Scientist: The target is the cell envelope biogenesis protein LolA from Alphaproteobacteria.

Target sequence: MRMLLPLALLLAAPASATTLADVATSLKGTTSLAADFVQQGADGRILPGKLWLARPGKVRFQYDRAPMLLVADGRTLAFVDYEVKQVSRWPVRKTPLQILLAAEPDLAPLARITLDSPGLVEVLARDPKRPEFGTLHIRFTRSAAAPGGLALAGWTALDAQGGRSEVRLANVRYGASMAGVNWGFADPRKAAR

Starting minibinder: MEYEDFEEKLVNAVRKLHKYHIKYFKDFLQLVFGIGFKELLKIFKKYSDDNDKEIIEFLEKLI

Modelled complex:
């Protein structure tokens, strides 16, 4: 009795395109993230540091050597310059970083996928109501270990004159404990107290 | 009014910083808002007043 295994003709299904829903799943699933980062501005200066992110609305960019801090406590993004002892405060939800930090990312009005490859997904984000803001180019790599299968790799902010500020992430740790993270800052005018 | 609030905060921040080097504030604006120095100057000029002439001259030297 010969059992011939049927050779099933596999109709090649087209590879599913990455959607903005997939990107939203990656961002929403990123409840916390710790990483090393390097920031490089249009002038070529290199600003390394540590990044902590906790959804919703919390982020800390702690620079290794530059006397500054960028931190959001869930509502307010504070830029602190310790060299000149100044603080600038902005509502997180009114900044382009909101796309990375919102509890429920609403990508459709702001973003489109501009690269979709086996190794890299790139998302262009721009607020059409704020043309004076530049564009945000967010990069993901594919990783089964990352939320939604997309690991945040970094982003580039591009201004209207083609100047860029790039963030590259390294040593990315999803689900990291945030218990010791300070989502505030020392008042630079009162630091000696 | 959100966009009006943003420009007011930006102009006020520049007024506080004008006698200092502003390289880190520039790094912040580029990173978060994608605003370069020419766009900063354009916004500042639009919302400045007669008391801001020295600041405008300072910013123009940095372009």
């Amino acid at each position: 009795m010969r059992m011939l295994l049927p050779l099933a003709l596999l109709l090649a299904a087209p590879a599913s395109a990455t959607t903005l829903a997939d990107v939203a799943t990656s961002l929403k699933g990123t409840t916390s993230l710790a990483a090393d980062f390097v920031q490089q501005g249009a002038d070529g200066r290199i600003l390394p540091g540590k990044l902590w992110l906790a959804r919703p609305g919390k982020v800390r960019f702690q620079y290794d050597r530059a006397p500054m801090l960028l931190v959001a406590d869930g509502r307010t993004l504070a830029f602190v310059d310790y060299e000149v002892k100044q603080v600038s405060r902005w509502p997180v939800r009114k900044t382009p970083l909101q796309i990375l930090l919102a509890a429920e990312p609403d990508l459709a009005p702001l973003a489109r996928i501009t690269l979709d490859s086996p190794g890299l997904v790139e998302v262009l984000a721009r607020d059409p109501k704020r043309p004076e803001f530049g564009t945000l180019h967010i990069r993901f790599t594919r990783s089964a270990a990352a939320p939604g299968g997309l690991a945040l790799a970094g982003w580039t902010a591009l201004d209207a004159q083609g100047g860029r500020s790039e963030v590259r992430l390294a040593n990315v740790r999803y689900g990291a404990s945030m218990a010791g993270v300070n989502w505030g800052f020392a008042d630079p005018r009162k630091a000696a107290r | 009014m959100e966009y009006e609030d943003f420009e007011e905060k930006l102009v006020n921040a520049v007024r506080k910083l004008h006698k200092y080097h502003i390289k880190y504030f520039k790094d912040f604006l580029q990173l978060v808002f994608g605003i370069g120095f020419k766009e900063l100057l354009k916004i500042f000029k639009k919302y400045s007043d007669d008391n801001d002439k020295e600041i405008i001259e300072f910013l123009e030297k940095l372009i």

Every structure and outcome here comes from computational prediction, with no binding measured.

Up, down, or flat: predicted binding after E2M/F33R?

Colleague: Down, sharply, with no reliable binding arrangement. Binder Glu2 originally touches target Lys94, while binder Phe33 nestles among the target's Trp90, Thr95, Pro96 and Phe133. A charged arginine probably suits that largely nonpolar patch poorly, though the two mutations aren't separated.

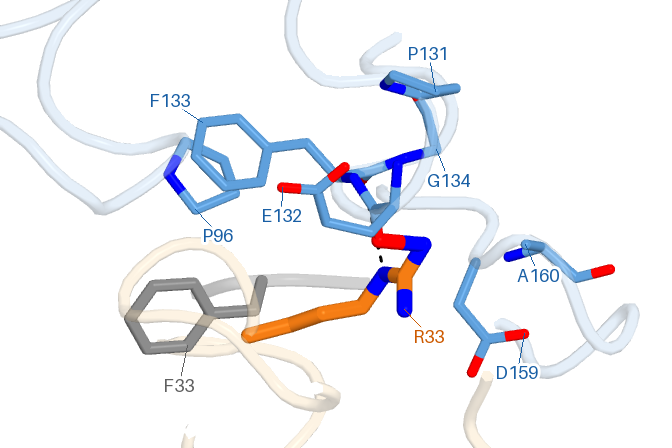
F33R near target Pro96, Phe133 and Gly134, with the old side chain gray, the new one orange and target residues blue. These views use one predicted model apiece and draw its polar contacts as dashes; the description keeps to bonds found in a majority of the models.

Scientist: How does H21I/F28H affect predicted binding?

Colleague: It falls steeply, and the model cannot place the binder with confidence. His21 lies against target Glu83 in the starting design, and binder Phe28 against target Leu70, Phe79 and Trp90. A polar histidine among those hydrophobic side chains is a plausible cause.

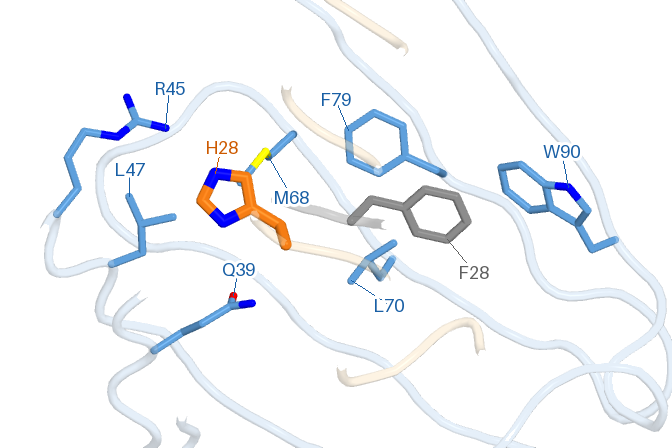
F28H with target Leu70, Phe79 and Trp90.

Scientist: After K9F, how well should the binder bind?

Colleague: Probably better than before. In the binder's first helix, Lys9 touches target Trp90, and phenylalanine keeps that contact while extending to Ser88. An aromatic ring likely covers this strand surface better than a flexible, charged chain. This mutant becomes the baseline.

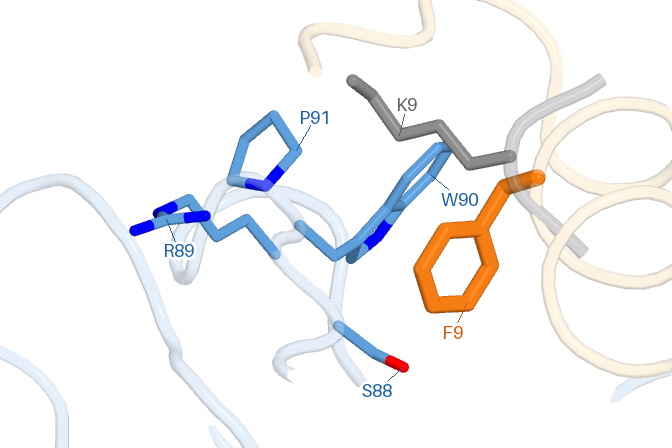
K9F beside target Ser88, Arg89 and Trp90.

Scientist: Is A13N/I35V worth synthesizing for tighter binding?

Colleague: Yes, the prediction improves. Binder Ala13 only grazes target Ser88, whereas asparagine reaches it with a hydrogen bond. Valine at loop position 35 keeps isoleucine's contact with target Phe133, and binder Glu4 gains a salt bridge to target Lys94. Either mutation could contribute, and both join the baseline.

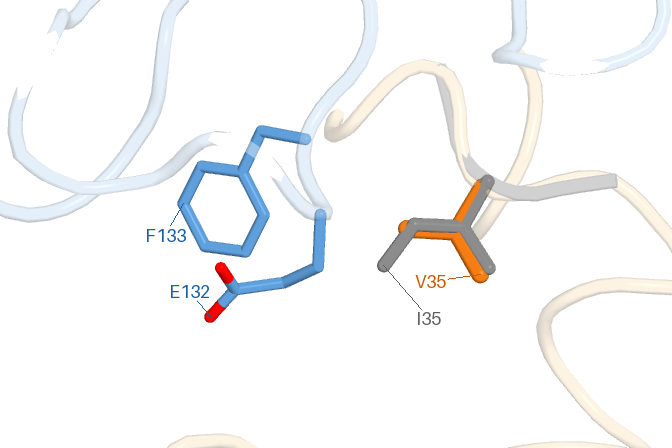
I35V near target Glu132 and Phe133.

Scientist: Up, down, or flat for L17Q/H21G?

Colleague: Flat, as modelled. Glutamine keeps binder Leu17's contact with target Gln86 and trades the one with Val84 for a hydrogen bond to Ser88. Glycine gives up binder His21's hydrogen bond to target Glu83. Gains and losses may cancel, and the baseline stays.

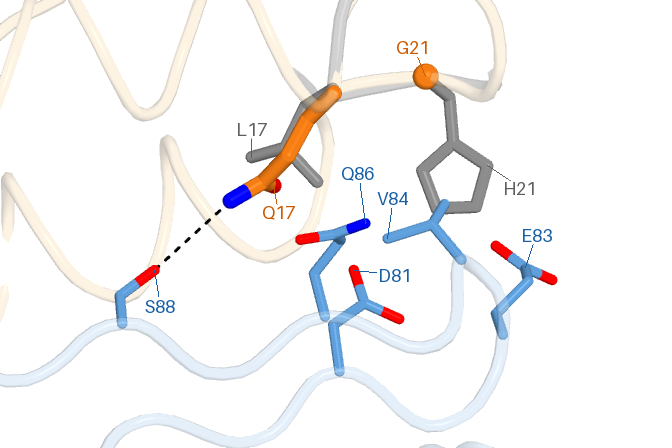
L17Q/H21G with target Glu83, Val84, Gln86 and Ser88.

Scientist: What does F33L/G36K do to binding?

Colleague: Predicted binding drops heavily, leaving no trustworthy model of the complex. Leucine is hydrophobic but lacks the broad ring that binder Phe33 sets between target Trp90 and Phe133. Binder Gly36 sits in a loop just brushing target Asp159, and lysine could also strain that turn.

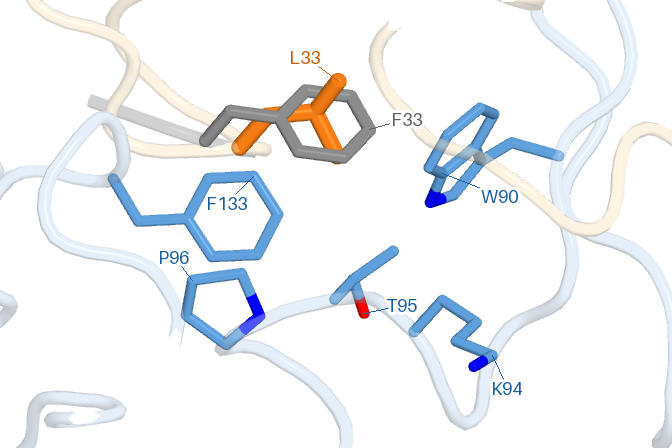
F33L among target Trp90, Thr95, Pro96 and Phe133.

Scientist: How well does the binder do after Y20R/Y24R?

Colleague: Probably less well than before. Binder Tyr20 rests on target Val84, and binder Tyr24 on Pro67, Met68, Phe79 and Asp81. Both arginines form salt bridges with target Glu83, and Arg24 also pairs with Asp81, but the tyrosines' contacts with Val84 and Phe79 disappear. Exposed charge pairs apparently don't repay the lost aromatic packing.

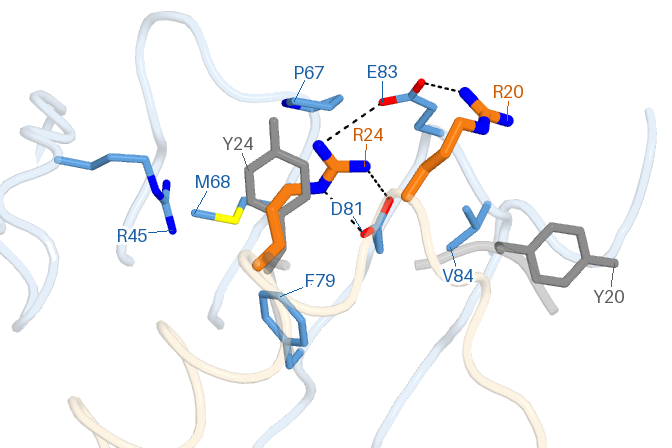
Y20R/Y24R near target Phe79, Asp81, Glu83 and Val84.

Scientist: Would E39T/I55V be worth making?

Colleague: Likely so, as predicted binding rises. In the binder's third helix, Glu39 hardly reaches target Glu132 and Gln161, whereas threonine hydrogen-bonds to Asp159 and Gln161. The binder's Gly36 backbone also bonds to Asp159, and its Gln30 to the target's Arg164 backbone. A short, neutral side chain plausibly suits these acidic surroundings. Binder position 55 has no lasting target contact either way, though an indirect effect is possible. Both mutations enter the baseline.

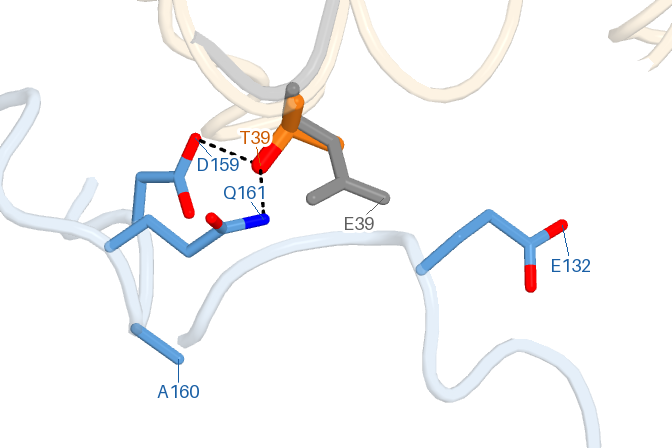
E39T with target Glu132, Asp159 and Gln161.

Scientist: Up, down, or flat after E4Q/F33H?

Colleague: Far down, by prediction. Glutamine keeps binder Glu4's backbone hydrogen bond to target Lys94 but loses the salt bridge. Binder His33 still touches target Trp90 and Thr95, yet loses Pro96, Phe133 and the backbone bond to Gly134. A smaller, polar ring seems unable to span the site.

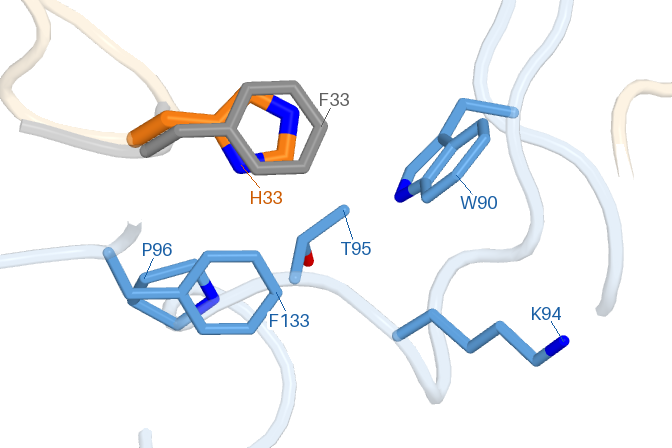
F33H with target Trp90, Thr95, Pro96 and Phe133.

Scientist: Which way does K16Y/F33S move binding?

Colleague: Strongly down in the model, which finds no convincing docked position. Baseline Lys16 lies along target Gln86 and hydrogen-bonds to the Val87 backbone, a bond tyrosine may not reproduce. Serine at binder position 33 would leave most of phenylalanine's space empty.

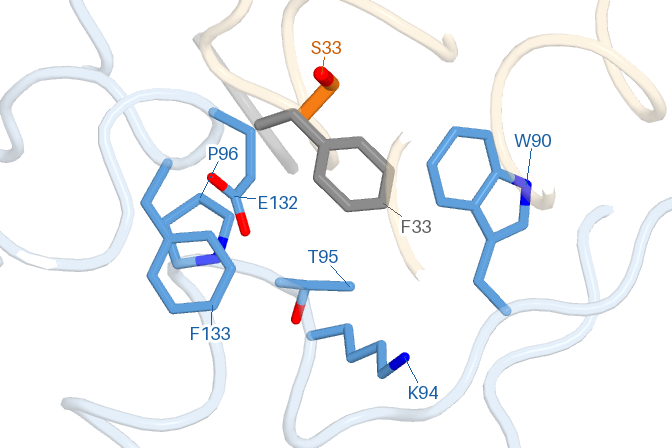
F33S near target Trp90, Pro96 and Phe133.

Scientist: How well should it bind after V35I/F44V?

Colleague: Probably less well. Either residue at binder position 35 touches target Phe133, and neither at 44 holds a target contact, so direct contacts don't explain it. Shrinking Phe44 might disturb the binder's own packing, and its Gln30 does lose the bond to the target's Ala157 backbone.

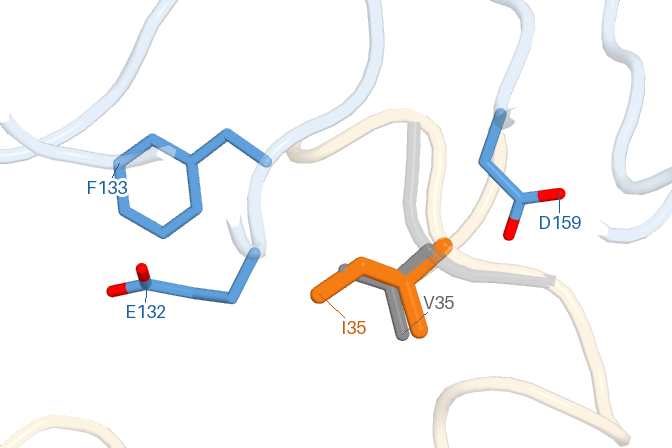
V35I beside target Glu132, Phe133 and Asp159.

Scientist: Is E2D/N13H a candidate for synthesis?

Colleague: No, it is predicted to bind much worse. Baseline Glu2 makes a salt bridge with target Arg75 and a hydrogen bond to Thr76, and the shorter aspartate keeps neither. Histidine touches target Ser88 without the hydrogen bond of binder Asn13. Reach and geometry may matter at both sites.

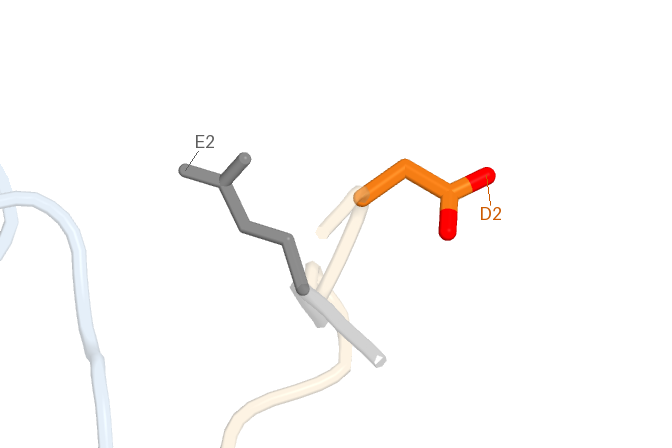
E2D, with the old binder laid onto the new pose and no target residue near enough to draw.

Scientist: Up, down, or flat with E4D/K23W?

Colleague: Down, the model says. Aspartate loses binder Glu4's salt bridge and backbone bond to target Lys94, perhaps because it is shorter. Tryptophan at binder position 23 only skims target Arg45, as lysine does, so its bulk adds little contact.

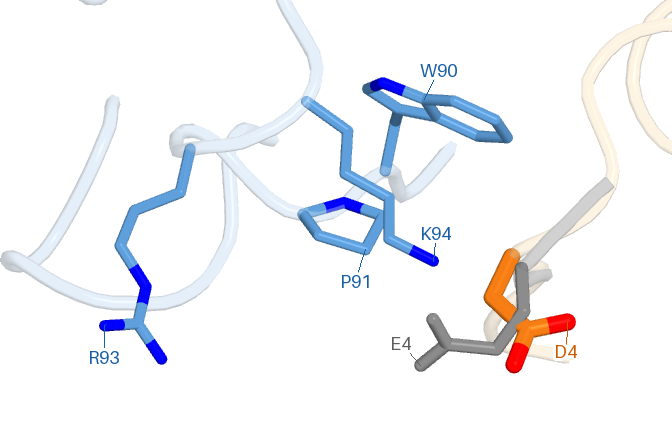
E4D near target Trp90 and Lys94.

Scientist: How does H21M/L31W change binding?

Colleague: The prediction falls a long way. Methionine loses binder His21's contacts with target Glu83 and Val84. Binder Leu31 fits against target Gln39 and Phe61, while tryptophan leaves Phe61 for Leu47, Met68 and Ser165. The binder's Phe25 also loses target Phe79, and its Gln30 the Arg164 backbone bond. Since glycine at 21 is tolerated in another mutant, I suspect the bulky ring displaces the second helix.

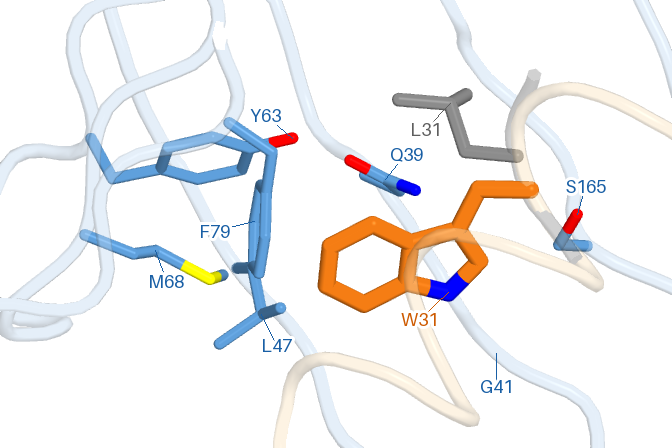
L31W among target Gln39, Leu47, Met68 and Ser165.

Scientist: After E7M/F33M, how well does it bind?

Colleague: Probably far less well. Binder Met7 touches target Glu132 but lacks glutamate's salt bridge to Arg130. Binder Met33 keeps target Trp90 and Thr95 while losing Pro96, Phe133 and the Gly134 backbone bond. A flexible hydrophobic chain seems a poor substitute for the flat ring.

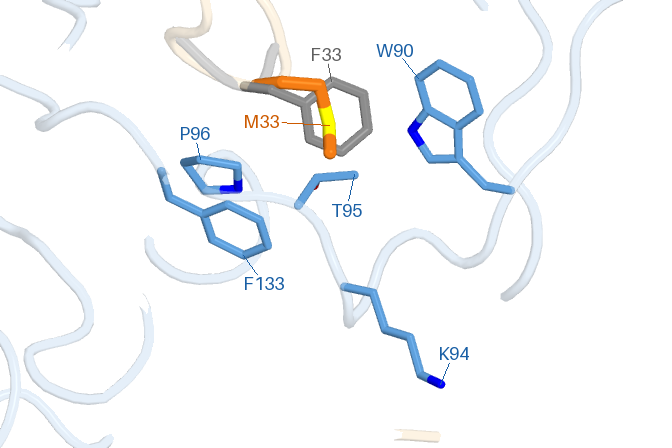
F33M with target Trp90, Thr95, Pro96 and Phe133.

Scientist: Should F9L/F25L be made if I want tighter binding?

Colleague: No, expected binding is much weaker. Binder Phe9 covers target Ser88, Arg89 and Trp90, but leucine reaches only Trp90. Binder Phe25 rests against target Phe79, which leucine scarcely meets. Both sites lose aromatic surface, and their shares of the decline are unknown.

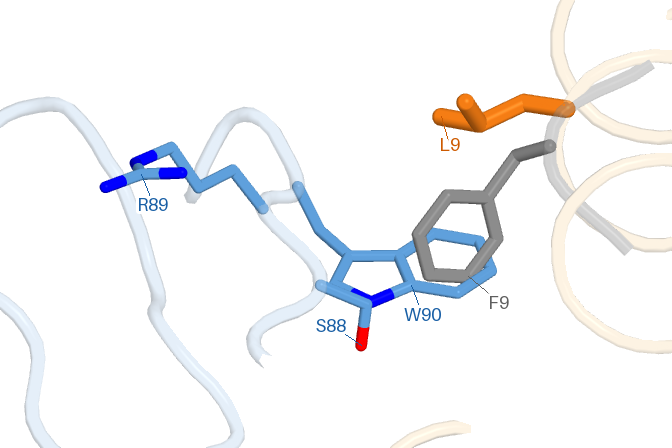
F9L beside target Ser88, Arg89 and Trp90.

Scientist: Up, down, or flat for F28L/K38Q?

Colleague: Down, in the prediction. Binder Phe28 contacts target Leu70 and Phe79. Leucine keeps Phe79 but exchanges Leu70 for Tyr63 and Met68, and binder Tyr24 loses Phe79. Glutamine at binder position 38 touches target Gln161 just as lysine does, so the altered hydrophobic fit is the likelier cause.

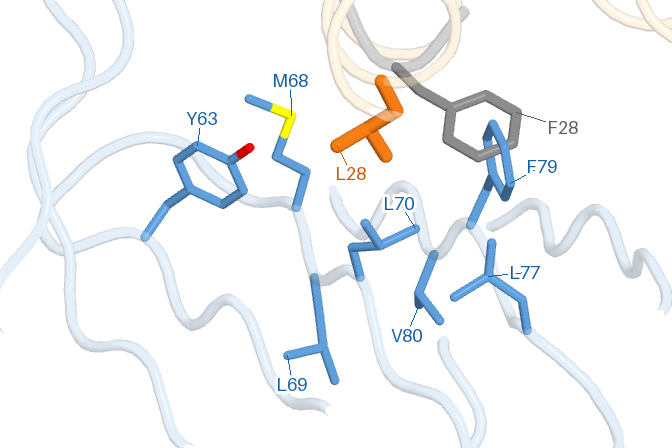
F28L with target Tyr63, Met68, Leu70 and Phe79.

Scientist: And how does E7S/K38R affect binding?

Colleague: It is predicted to stay flat. Serine removes binder Glu7's salt bridge to target Arg130, but also its closeness to the like-charged Glu132, and those effects may offset each other. Binder Arg38 keeps the contact with target Gln161. The baseline is unchanged.

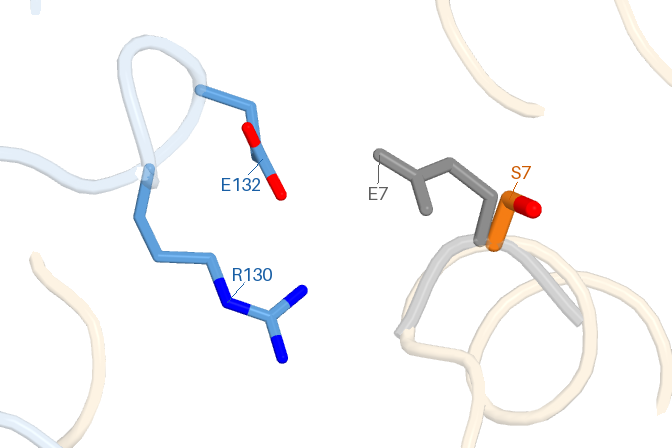
E7S near target Arg130 and Glu132.

Scientist: Which design comes out best overall?

Colleague: The one carrying K9F/A13N/I35V/E39T/I55V. Its modelled interface is confident, and it is predicted to bind far better than the starting design.

Final sequence: MEYEDFEEFLVNNVRKLHKYHIKYFKDFLQLVFGVGFKTLLKIFKKYSDDNDKEVIEFLEKLI

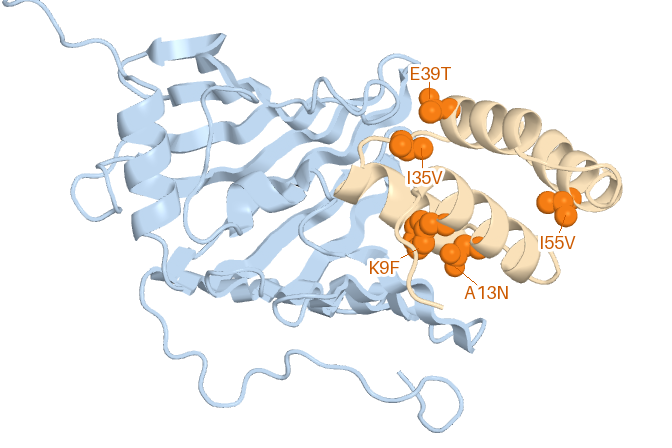
The final complex, with the target pale blue, the binder pale orange and side chains that differ from the start as orange spheres.

Scientist: So what does this target want from a binder?

Colleague: The predictions favor a hydrophobic, largely aromatic face on the binder's second helix. Tyr24, Phe25 and Phe28 gather around target Phe79, Leu31 meets Phe61, and Val32 meets Leu77 and Leu97. Binder Phe33 spans target Trp90, Pro96 and Phe133. Every mutant replacing it fares far worse, although each carries a second mutation. Phenylalanine at binder position 9, against target Trp90, is the one gain traceable to a single mutation.

Around that core, they favor polar side chains of suitable reach: binder Asn13 for target Ser88, Thr39 for Asp159 and Gln161, Gln30 for the backbone at Ala157 and Arg164, and glutamates at 2 and 4 for Arg75 and Lys94. Binder positions 7, 17, 21 and 38 look more forgiving.

They argue against exchanging the interface aromatics for smaller or charged residues, enlarging Leu31 to tryptophan, or shortening Glu2 and Glu4. New salt bridges do not appear to make up for lost aromatic packing.